The target is a peptidylprolyl isomerase from the fungal family Aspergillaceae, or possibly one domain of it. The binder is a 93-residue miniprotein.

Target sequence: MGVTKQTISPGNGTDFPNPGSMCAIDYTGALYDPSRADNHFMGKEFDSSRSRGPLEVNIGIGKVIKGWDQGVLQMSLGERAILTISSDSAYGQRGFAGLIPAHSDLVFDCHLVSIDGKSI

Starting binder: EKEVIEEKNKDISIKVEIEAVKEGDKYILRLTATIEDTKKKKKLRLVLDVEAENEDELKEQFEKVLNDSTLKRAVFGKFIKQFKEYLKKEEKQ

In silico complex, binder last:
Amino acid sequence: MGVTKQTISPGNGTDFPNPGSMCAIDYTGALYDPSRADNHFMGKEFDSSRSRGPLEVNIGIGKVIKGWDQGVLQMSLGERAILTISSDSAYGQRGFAGLIPAHSDLVFDCHLVSIDGKSI
Amino acid sequence: EKEVIEEKNKDISIKVEIEAVKEGDKYILRLTATIEDTKKKKKLRLVLDVEAENEDELKEQFEKVLNDSTLKRAVFGKFIKQFKEYLKKEEKQ
Repeated sequence: MGVTKQTISPGNGTDFPNPGSMCAIDYTGALYDPSRADNHFMGKEFDSSRSRGPLEVNIGIGKVIKGWDQGVLQMSLGERAILTISSDSAYGQRGFAGLIPAHSDLVFDCHLVSIDGKSI
Repeated sequence: EKEVIEEKNKDISIKVEIEAVKEGDKYILRLTATIEDTKKKKKLRLVLDVEAENEDELKEQFEKVLNDSTLKRAVFGKFIKQFKEYLKKEEKQ
């Protein structure tokens, strides 16, 4: 409902995170832009893991935005997917000034690199 | 209320102080980053003020930065990008 997942490259189809799993995720996050169908509707980039390495975080227990908790739980190990996340599953009507505008839908290009230390 | 969050990699260390402040009639979440490239011996202090409409919103934003790794990562990334742009400008001079 608040997140839609579009698989770009399949994972192994067998290893999925559980709530609380420590996942490593490479990503690029952008504001949703309806004019950018040519790029998965990714507009202005606001963050990327490219220069800082994957984000290591527990998934499914409220340590990330709801759209990540819901979307990454549906990804298998090694999967690359586009998560399109409505603002109510991200930063809502307030956003976060200077970084995420109010009412921003977000698009994340995510690669699930490891689950609890296991990688492909 | 004041909290400190740190990240460090090979060459860059960043410390962000997160402070909930009332200045006159304004409620401000103040993010103060101290960023250092230890090999180049370059250090910069950057401030981002986020206005809140009231005390409840200020508390909510304060807790969000402390507890939401997606937001925290993006905030640190913004400060690091600004620092790298600063270093790039100095190298041209």

The target's site combines strand residues such as Tyr27, Asp47 and Leu55, the helical Trp68, and loops carrying Arg52, Lys63 to Ile65, and Tyr91 to Leu99. All structures and binding effects here are computed, and none has been tested by experiment. Every mutation is made in the binder, and each mutant is compared with its parent, the best design so far.

Q: Ala74, in the binder's second helix, touches target Asp47 and Leu99, and its backbone hydrogen-bonds to Asp47. What does Ala74 to Val do?

A: Predicted binding is about the same, so the parent stays. Valine reaches target Phe46 but loses the hydrogen bond, perhaps an even trade.

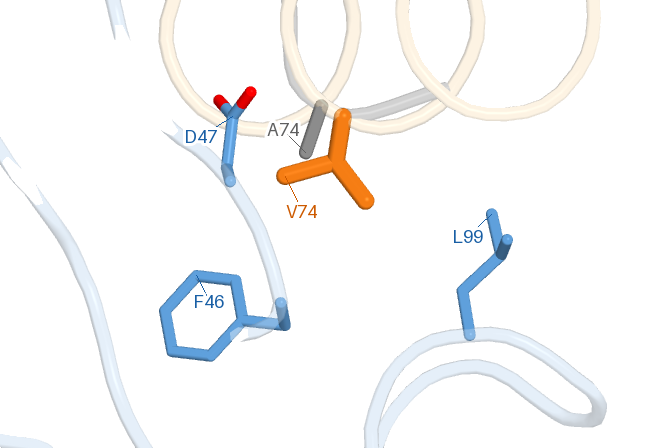
Ala74 to Val beside target Phe46, Asp47 and Leu99, with the old side chain gray, the new one orange and the target blue. The close-ups each come from a single predicted structure, whose polar contacts are dashed; a bond that most other predictions lack is treated as absent in the text.

Q: Glu7 forms a salt bridge with target Arg52, Leu29 touches target Phe96, and Arg73 lies against target Arg52 and Leu55, hydrogen-bonding to the Gly53 backbone. What follows from Glu7 to Asp, Leu29 to Arg and Arg73 to Gln?

A: The mutant is far less likely to bind, by the model, which finds no reliable placement for it. Shortening two charged or polar contacts while putting a charge beside a phenyl ring could all contribute.

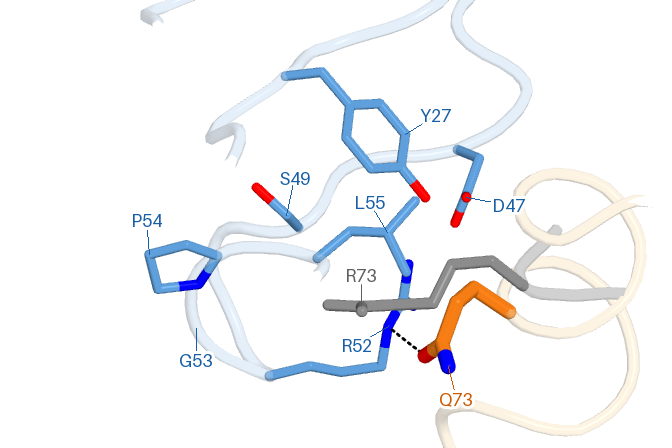
Arg73 to Gln near target Tyr27, Asp47, Arg52 and Leu55.

Q: Tyr86, in the second helix, has no lasting contact with the target. What about Tyr86 to Lys?

A: Predicted binding is stronger, and this mutant becomes the parent. Lys86 also stays clear of the target. Arg73 gains a hydrogen bond to target Tyr27, but the contacts do not explain how this distant change helps.

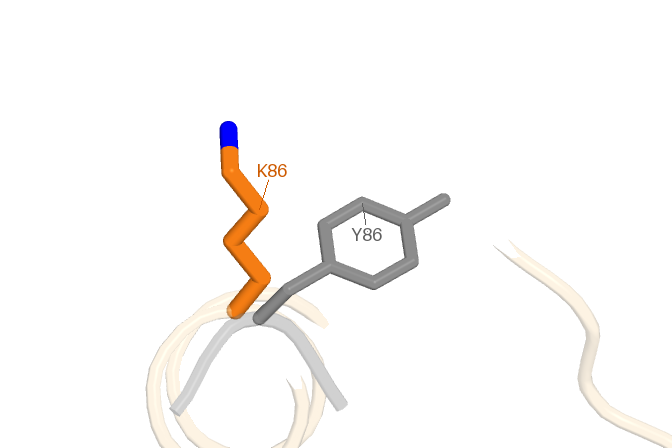
Tyr86 to Lys, with no target residue close enough to draw.

Q: Glu53 grazes target Arg94, and Lys64 grazes target Tyr91 and Gly95. What if Glu53 to Phe and Lys64 to Ser accompany Arg73 to Glu and Ala74 to Tyr, which alter the contacts around target Arg52 and Asp47?

A: Predicted binding is much weaker, with no dependable arrangement of the complex. Glutamate may be repelled by target Asp47, and tyrosine may not fit where alanine does.

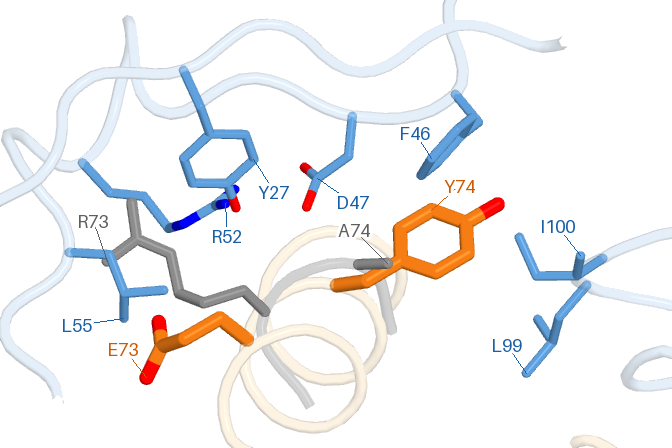
Arg73 to Glu and Ala74 to Tyr near target Tyr27, Asp47, Arg52 and Leu99.

Q: Asn9 and Phe76 brush target Arg52, Ser69 shares a backbone hydrogen bond with target Lys63, and Lys78 hydrogen-bonds to the target's Gly98 backbone. How do Asn9 to Met, Ser69 to Tyr, Phe76 to Pro and Lys78 to Ile fare?

A: The set is computed to be very unfavorable. Met9 meets target Arg52 and Tyr69 meets target Val57 and Lys63, but Ile78 loses the Gly98 bond. Proline, lacking a backbone NH, may also disrupt the second helix.

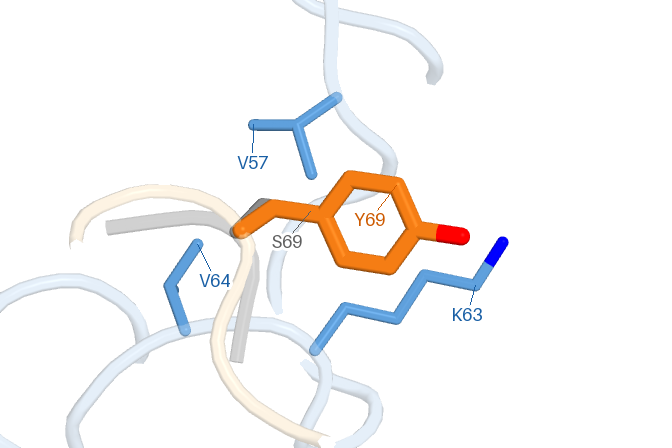
Ser69 to Tyr beside target Val57, Lys63 and Val64.

Q: Leu71 touches target Tyr91 and Phe96, with a backbone hydrogen bond to Tyr91. Asn9, Arg73 and Gly77 all lie near target Arg52. What comes of Asn9 to Tyr, Leu71 to Tyr, Arg73 to Ile and Gly77 to Ile?

A: This mutant is predicted to bind far more weakly. The binder shifts, Tyr71 loses the backbone bond, Ile73 keeps only its contact with target Leu55, and Glu7's salt bridge breaks. New nonpolar contacts, such as Ile77 against target Leu99, apparently cannot compensate.

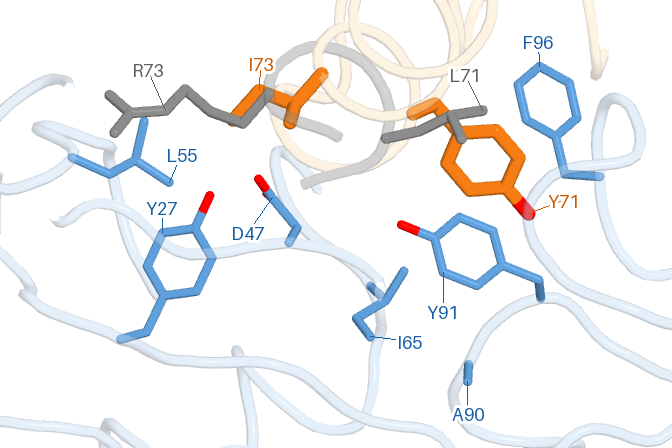
Arg73 to Ile and Leu71 to Tyr near target Leu55, Ile65, Tyr91 and Phe96.

Q: Leu31 touches target Phe96, Glu57 forms a salt bridge with target Arg94, and Arg73 hydrogen-bonds to target Tyr27, Arg52 and Gly53. What do Leu31 to Met, Glu57 to Lys and Arg73 to His do?

A: Predicted binding is weaker. Met31 keeps its contact, and His73 hydrogen-bonds to target Tyr27, Asp47 and Arg52. However, Lys57 puts a positive charge beside target Arg94 and Thr70 loses hold of target Ile65, both plausible costs.

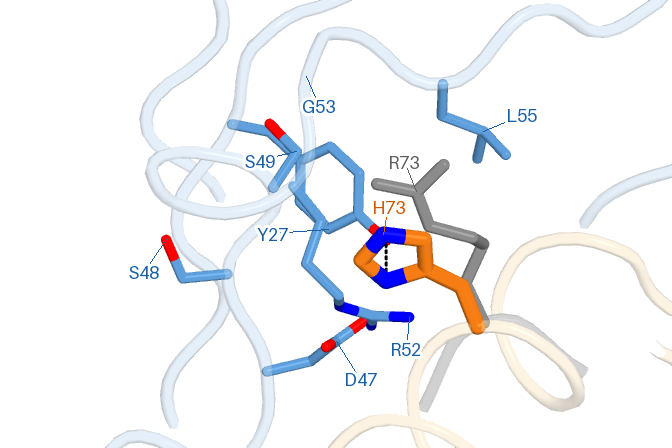
Arg73 to His among target Tyr27, Asp47, Ser49 and Arg52.

Q: Leu29 rests against target Phe96, while Asn67, Val75 and Lys84 only skim target Lys63, Phe96 and Ser51, respectively. What happens with Leu29 to Phe, Asn67 to Asp, Val75 to Gln and Lys84 to Arg?

A: Binding becomes far less likely, by the model, and the binder's position is uncertain. Polar glutamine may suit the oily surroundings of target Phe96 and Leu99 poorly, though no single cause is isolated.

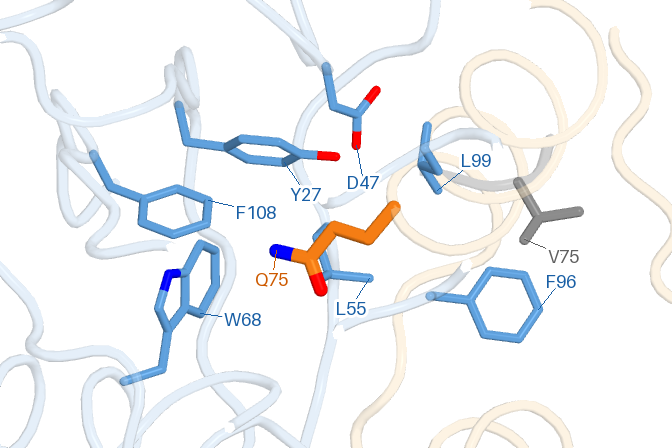
Val75 to Gln, laid onto the parent's pose, near target Trp68, Phe96 and Leu99.

Q: Val65 touches target Phe96, Arg73 sits by target Arg52, and Ala74 sits by target Asp47. How about Val65 to Ile, Arg73 to Leu and Ala74 to Arg?

A: These changes are computed to be strongly unfavorable, and no trustworthy complex emerges. Leucine cannot make side-chain hydrogen bonds, and arginine may be too large for position 74.

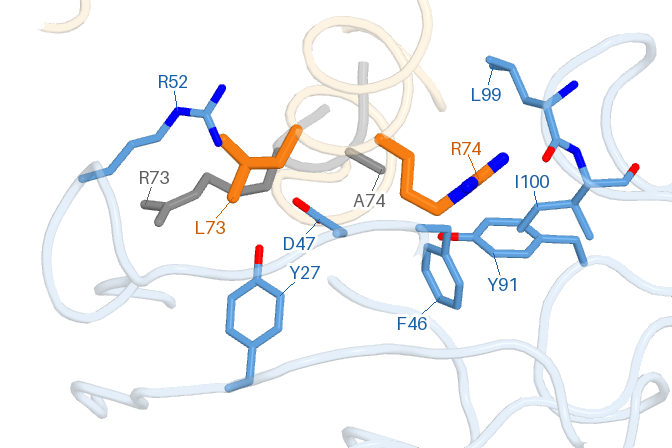
Arg73 to Leu and Ala74 to Arg near target Tyr27, Asp47, Arg52 and Leu99.

Q: Asn9, on the first strand, grazes target Ser51 and Arg52, Val65 touches target Phe96, and Gly77 grazes target Asp47 and Arg52. What results from Asn9 to His, Val65 to Ala and Gly77 to His?

A: The mutant is predicted to bind more tightly and becomes the parent. His9 hydrogen-bonds to the target's Arg52 backbone, His77 lies against target Asp47 and Ser48, and Ala65 draws back from Phe96. The histidines plausibly fill gaps along a polar edge, though the credit is shared.

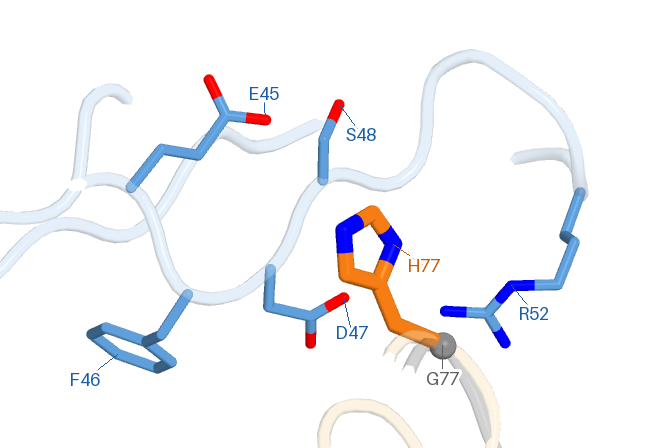
Gly77 to His beside target Asp47, Ser48 and Arg52.

Q: Asp68, in the loop before the second helix, touches target Val64. What is the effect of Asp68 to Asn?

A: Predicted binding is essentially unchanged, and the parent is kept. Asparagine makes the same contact, suggesting that the negative charge is dispensable here.

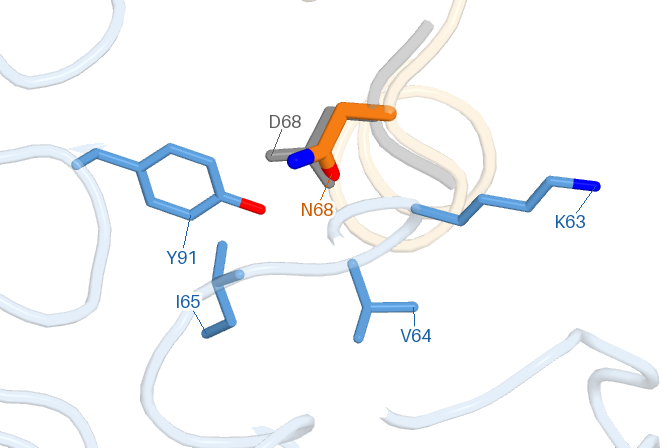
Asp68 to Asn near target Lys63, Val64, Ile65 and Tyr91.

Q: Ile12 has no regular target contact, Lys64 skims target Tyr91, and Ala74 touches target Phe46, Asp47 and Leu99. What do Ile12 to Leu, Lys64 to Leu and Ala74 to Val do together?

A: Predicted binding is weaker. Leu64 settles against target Tyr91, but Val74 loses the backbone bond to Asp47, and Thr70 loses contact with target Ile65 and Phe108. Val74 alone was neutral in an earlier parent, so the cause is unclear.

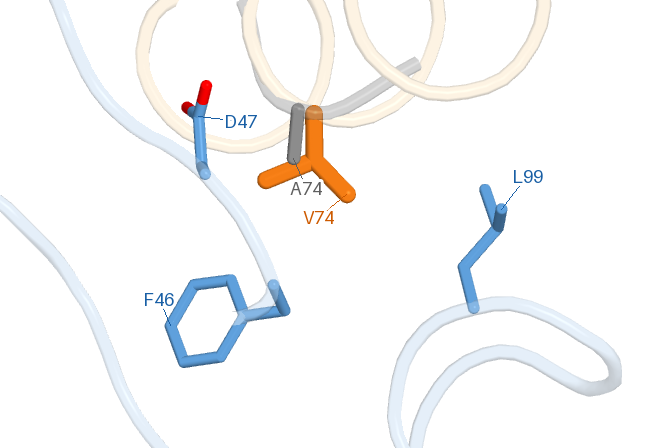
Ala74 to Val facing target Phe46, Asp47 and Leu99.

Q: Ser69, Leu71 and Ala74 make backbone hydrogen bonds to target Lys63, Tyr91 and Asp47, respectively, and Lys84 brushes target Ser51. What follows from Ser69 to Trp, Leu71 to Phe, Ala74 to Ile and Lys84 to Thr?

A: The model makes this mutant much less likely to bind. Trp69 reaches target Leu55 and Val57, Phe71 reaches target Leu99, and Ile74 reaches target Ile100. Yet the Asp47 bond goes, and Leu29 and Leu31 leave target Phe96, perhaps because the added bulk unseats the helix.

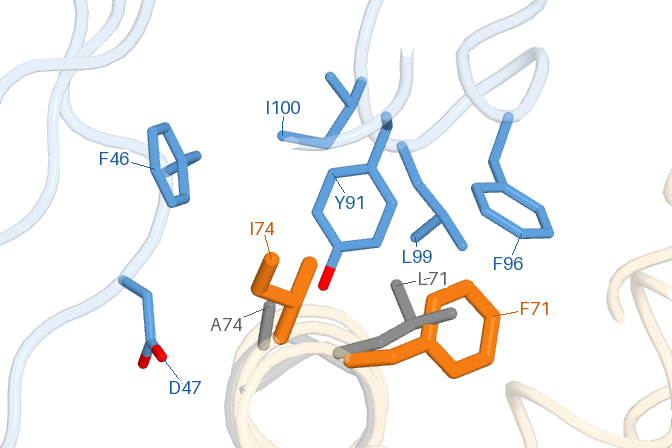
Ala74 to Ile and Leu71 to Phe near target Asp47, Tyr91, Phe96 and Leu99.

Q: Val50 and Leu71 touch target Phe96, Arg73 hydrogen-bonds along the target's Arg52 loop, and Lys78 bonds to target Gly98. What about Val50 to Ile, Leu71 to Val, Arg73 to Phe and Lys78 to Arg?

A: Predicted binding is far weaker. Ile50 leaves Phe96, and positions 71, 73 and 78 all lose their hydrogen bonds. Phe73 still lies against target Arg52 and Leu55, suggesting that covering this surface is not enough.

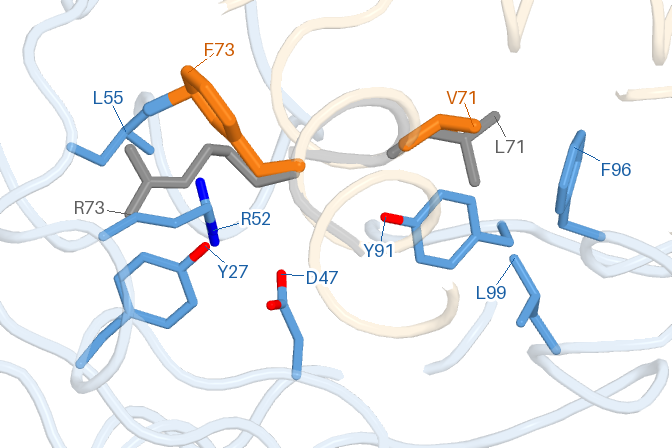
Arg73 to Phe and Leu71 to Val near target Arg52, Leu55, Tyr91 and Phe96.

Q: Glu57 touches target Arg94, Lys64 grazes target Tyr91, and Arg73 bonds to target Tyr27 and the Arg52 loop. How do Glu57 to Lys, Lys64 to Gln and Arg73 to Tyr perform?

A: They are computed to be unfavorable. Gln64 meets Tyr91, but Tyr73 makes none of arginine's hydrogen bonds and Lys57 faces a like charge in Arg94. Either could account for the decline.

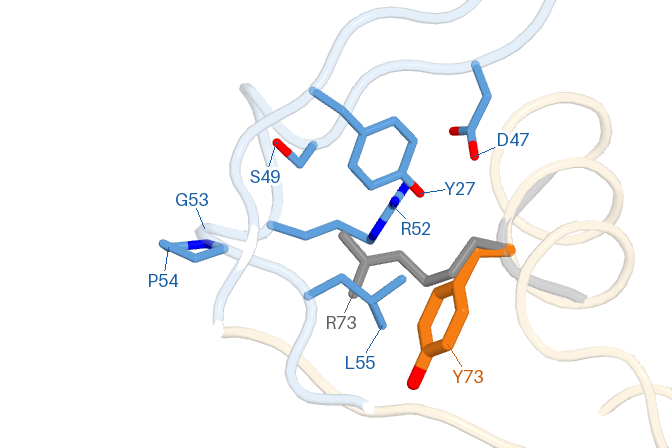
Arg73 to Tyr near target Tyr27, Arg52, Gly53 and Leu55.

Q: Glu60 forms a salt bridge with target Arg94, Lys64 grazes target Tyr91, Leu71 touches target Tyr91 and Phe96, and Ile80 touches target Arg52. What comes of Glu60 to Asn, Lys64 to Leu, Leu71 to Ala and Ile80 to Tyr?

A: Predicted binding is stronger, making this the parent. Asn60 still touches Arg94, Leu64 covers Tyr91 and Phe96, Ala71 keeps its backbone bond, and Tyr80 spans target Ser51 and Arg52. Gln61 and Asp68 gain hydrogen bonds to the target's backbone. Leu64 also appeared in a mutant with weaker predicted binding, so it may need the room that Ala71 leaves.

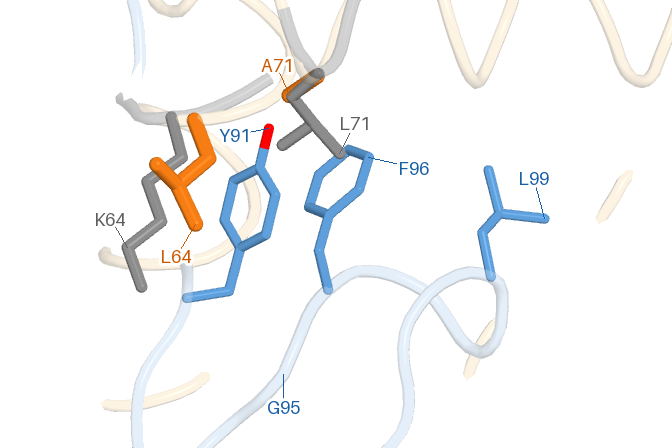
Leu71 to Ala and Lys64 to Leu beside target Tyr91, Gly95 and Phe96.

Q: Tyr80 lies against target Ser51 and Arg52. What does Tyr80 to Trp do?

A: The mutant is predicted to bind about as tightly, so Tyr80 stays. Tryptophan touches the same residues, and either flat ring seems to serve.

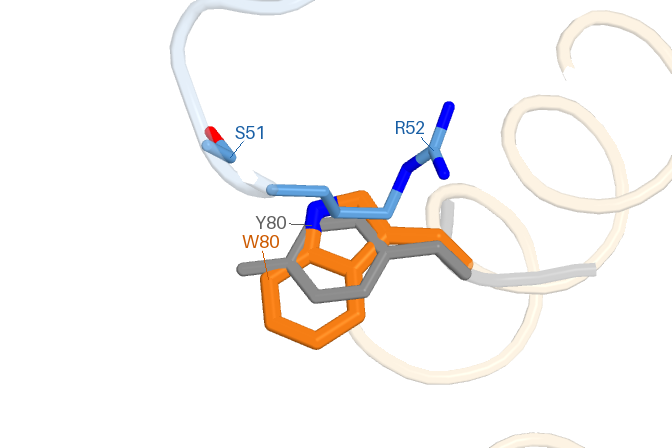
Tyr80 to Trp beside target Ser51 and Arg52.

Q: His9 hydrogen-bonds to target Arg52, Gln61 to target Gly95 and Ala97, Ser69 to target Lys63, and Arg73 to target Tyr27, Arg52 and Gly53. What happens with His9 to Leu, Gln61 to Asn, Ser69 to Tyr and Arg73 to Met?

A: This mutant is predicted to bind more weakly. Tyr69 keeps its backbone bond, but Leu9 and Met73 lose their hydrogen bonds, the shorter Asn61 misses Gly95, and Glu7's salt bridge disappears. The thinner polar network is the likely cost.

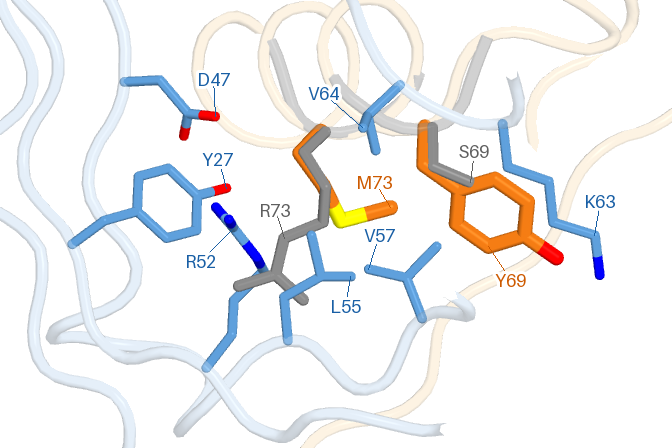
Arg73 to Met and Ser69 to Tyr near target Arg52, Leu55, Val57 and Lys63.

The best design carries Asn9 to His, Glu60 to Asn, Lys64 to Leu, Val65 to Ala, Leu71 to Ala, Gly77 to His, Ile80 to Tyr and Tyr86 to Lys. Its predicted binding is far stronger than the starting binder's, and its interface is modeled with confidence.

Final binder: EKEVIEEKHKDISIKVEIEAVKEGDKYILRLTATIEDTKKKKKLRLVLDVEAENEDELKNQFELALNDSTAKRAVFHKFYKQFKEKLKKEEKQ

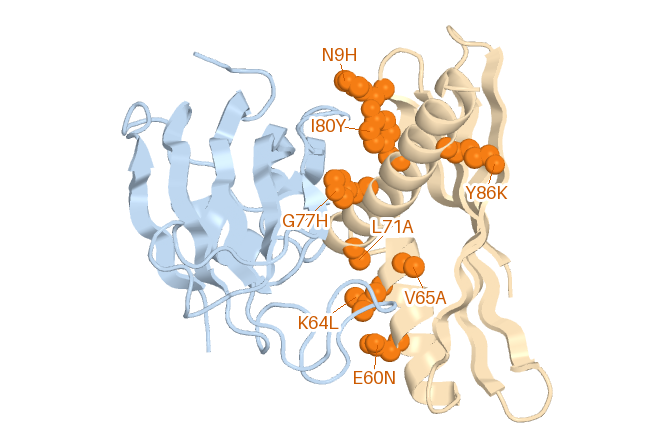
The final complex, with the target pale blue, the binder pale orange and the side chains that differ from the start as orange spheres.

For this target, the predictions favor a binder whose second helix begins with small, closely seated residues. Ser69, Ala71 and Ala74 offer backbone hydrogen bonds to target Lys63, Tyr91 and Asp47, while Thr70 sits against target Ile65 and Trp68. Arg73 supplies a long polar side chain despite the nearby positive charge of target Arg52. Every mutant replacing it fares worse, though each carries other mutations too.

Around target Arg52 and Asp47, the favored partners are Glu7, histidines at 9 and 77, and an aromatic ring at 80. Target Phe96 is met by nonpolar Leu64, Ala65 and Val75, with Gln61 hydrogen-bonding to the neighboring backbone. The predictions, mostly from combined mutations, argue against bulky rings at 69 and 71, anything larger than valine at 74, proline within the second helix, and lysine at 57 facing target Arg94.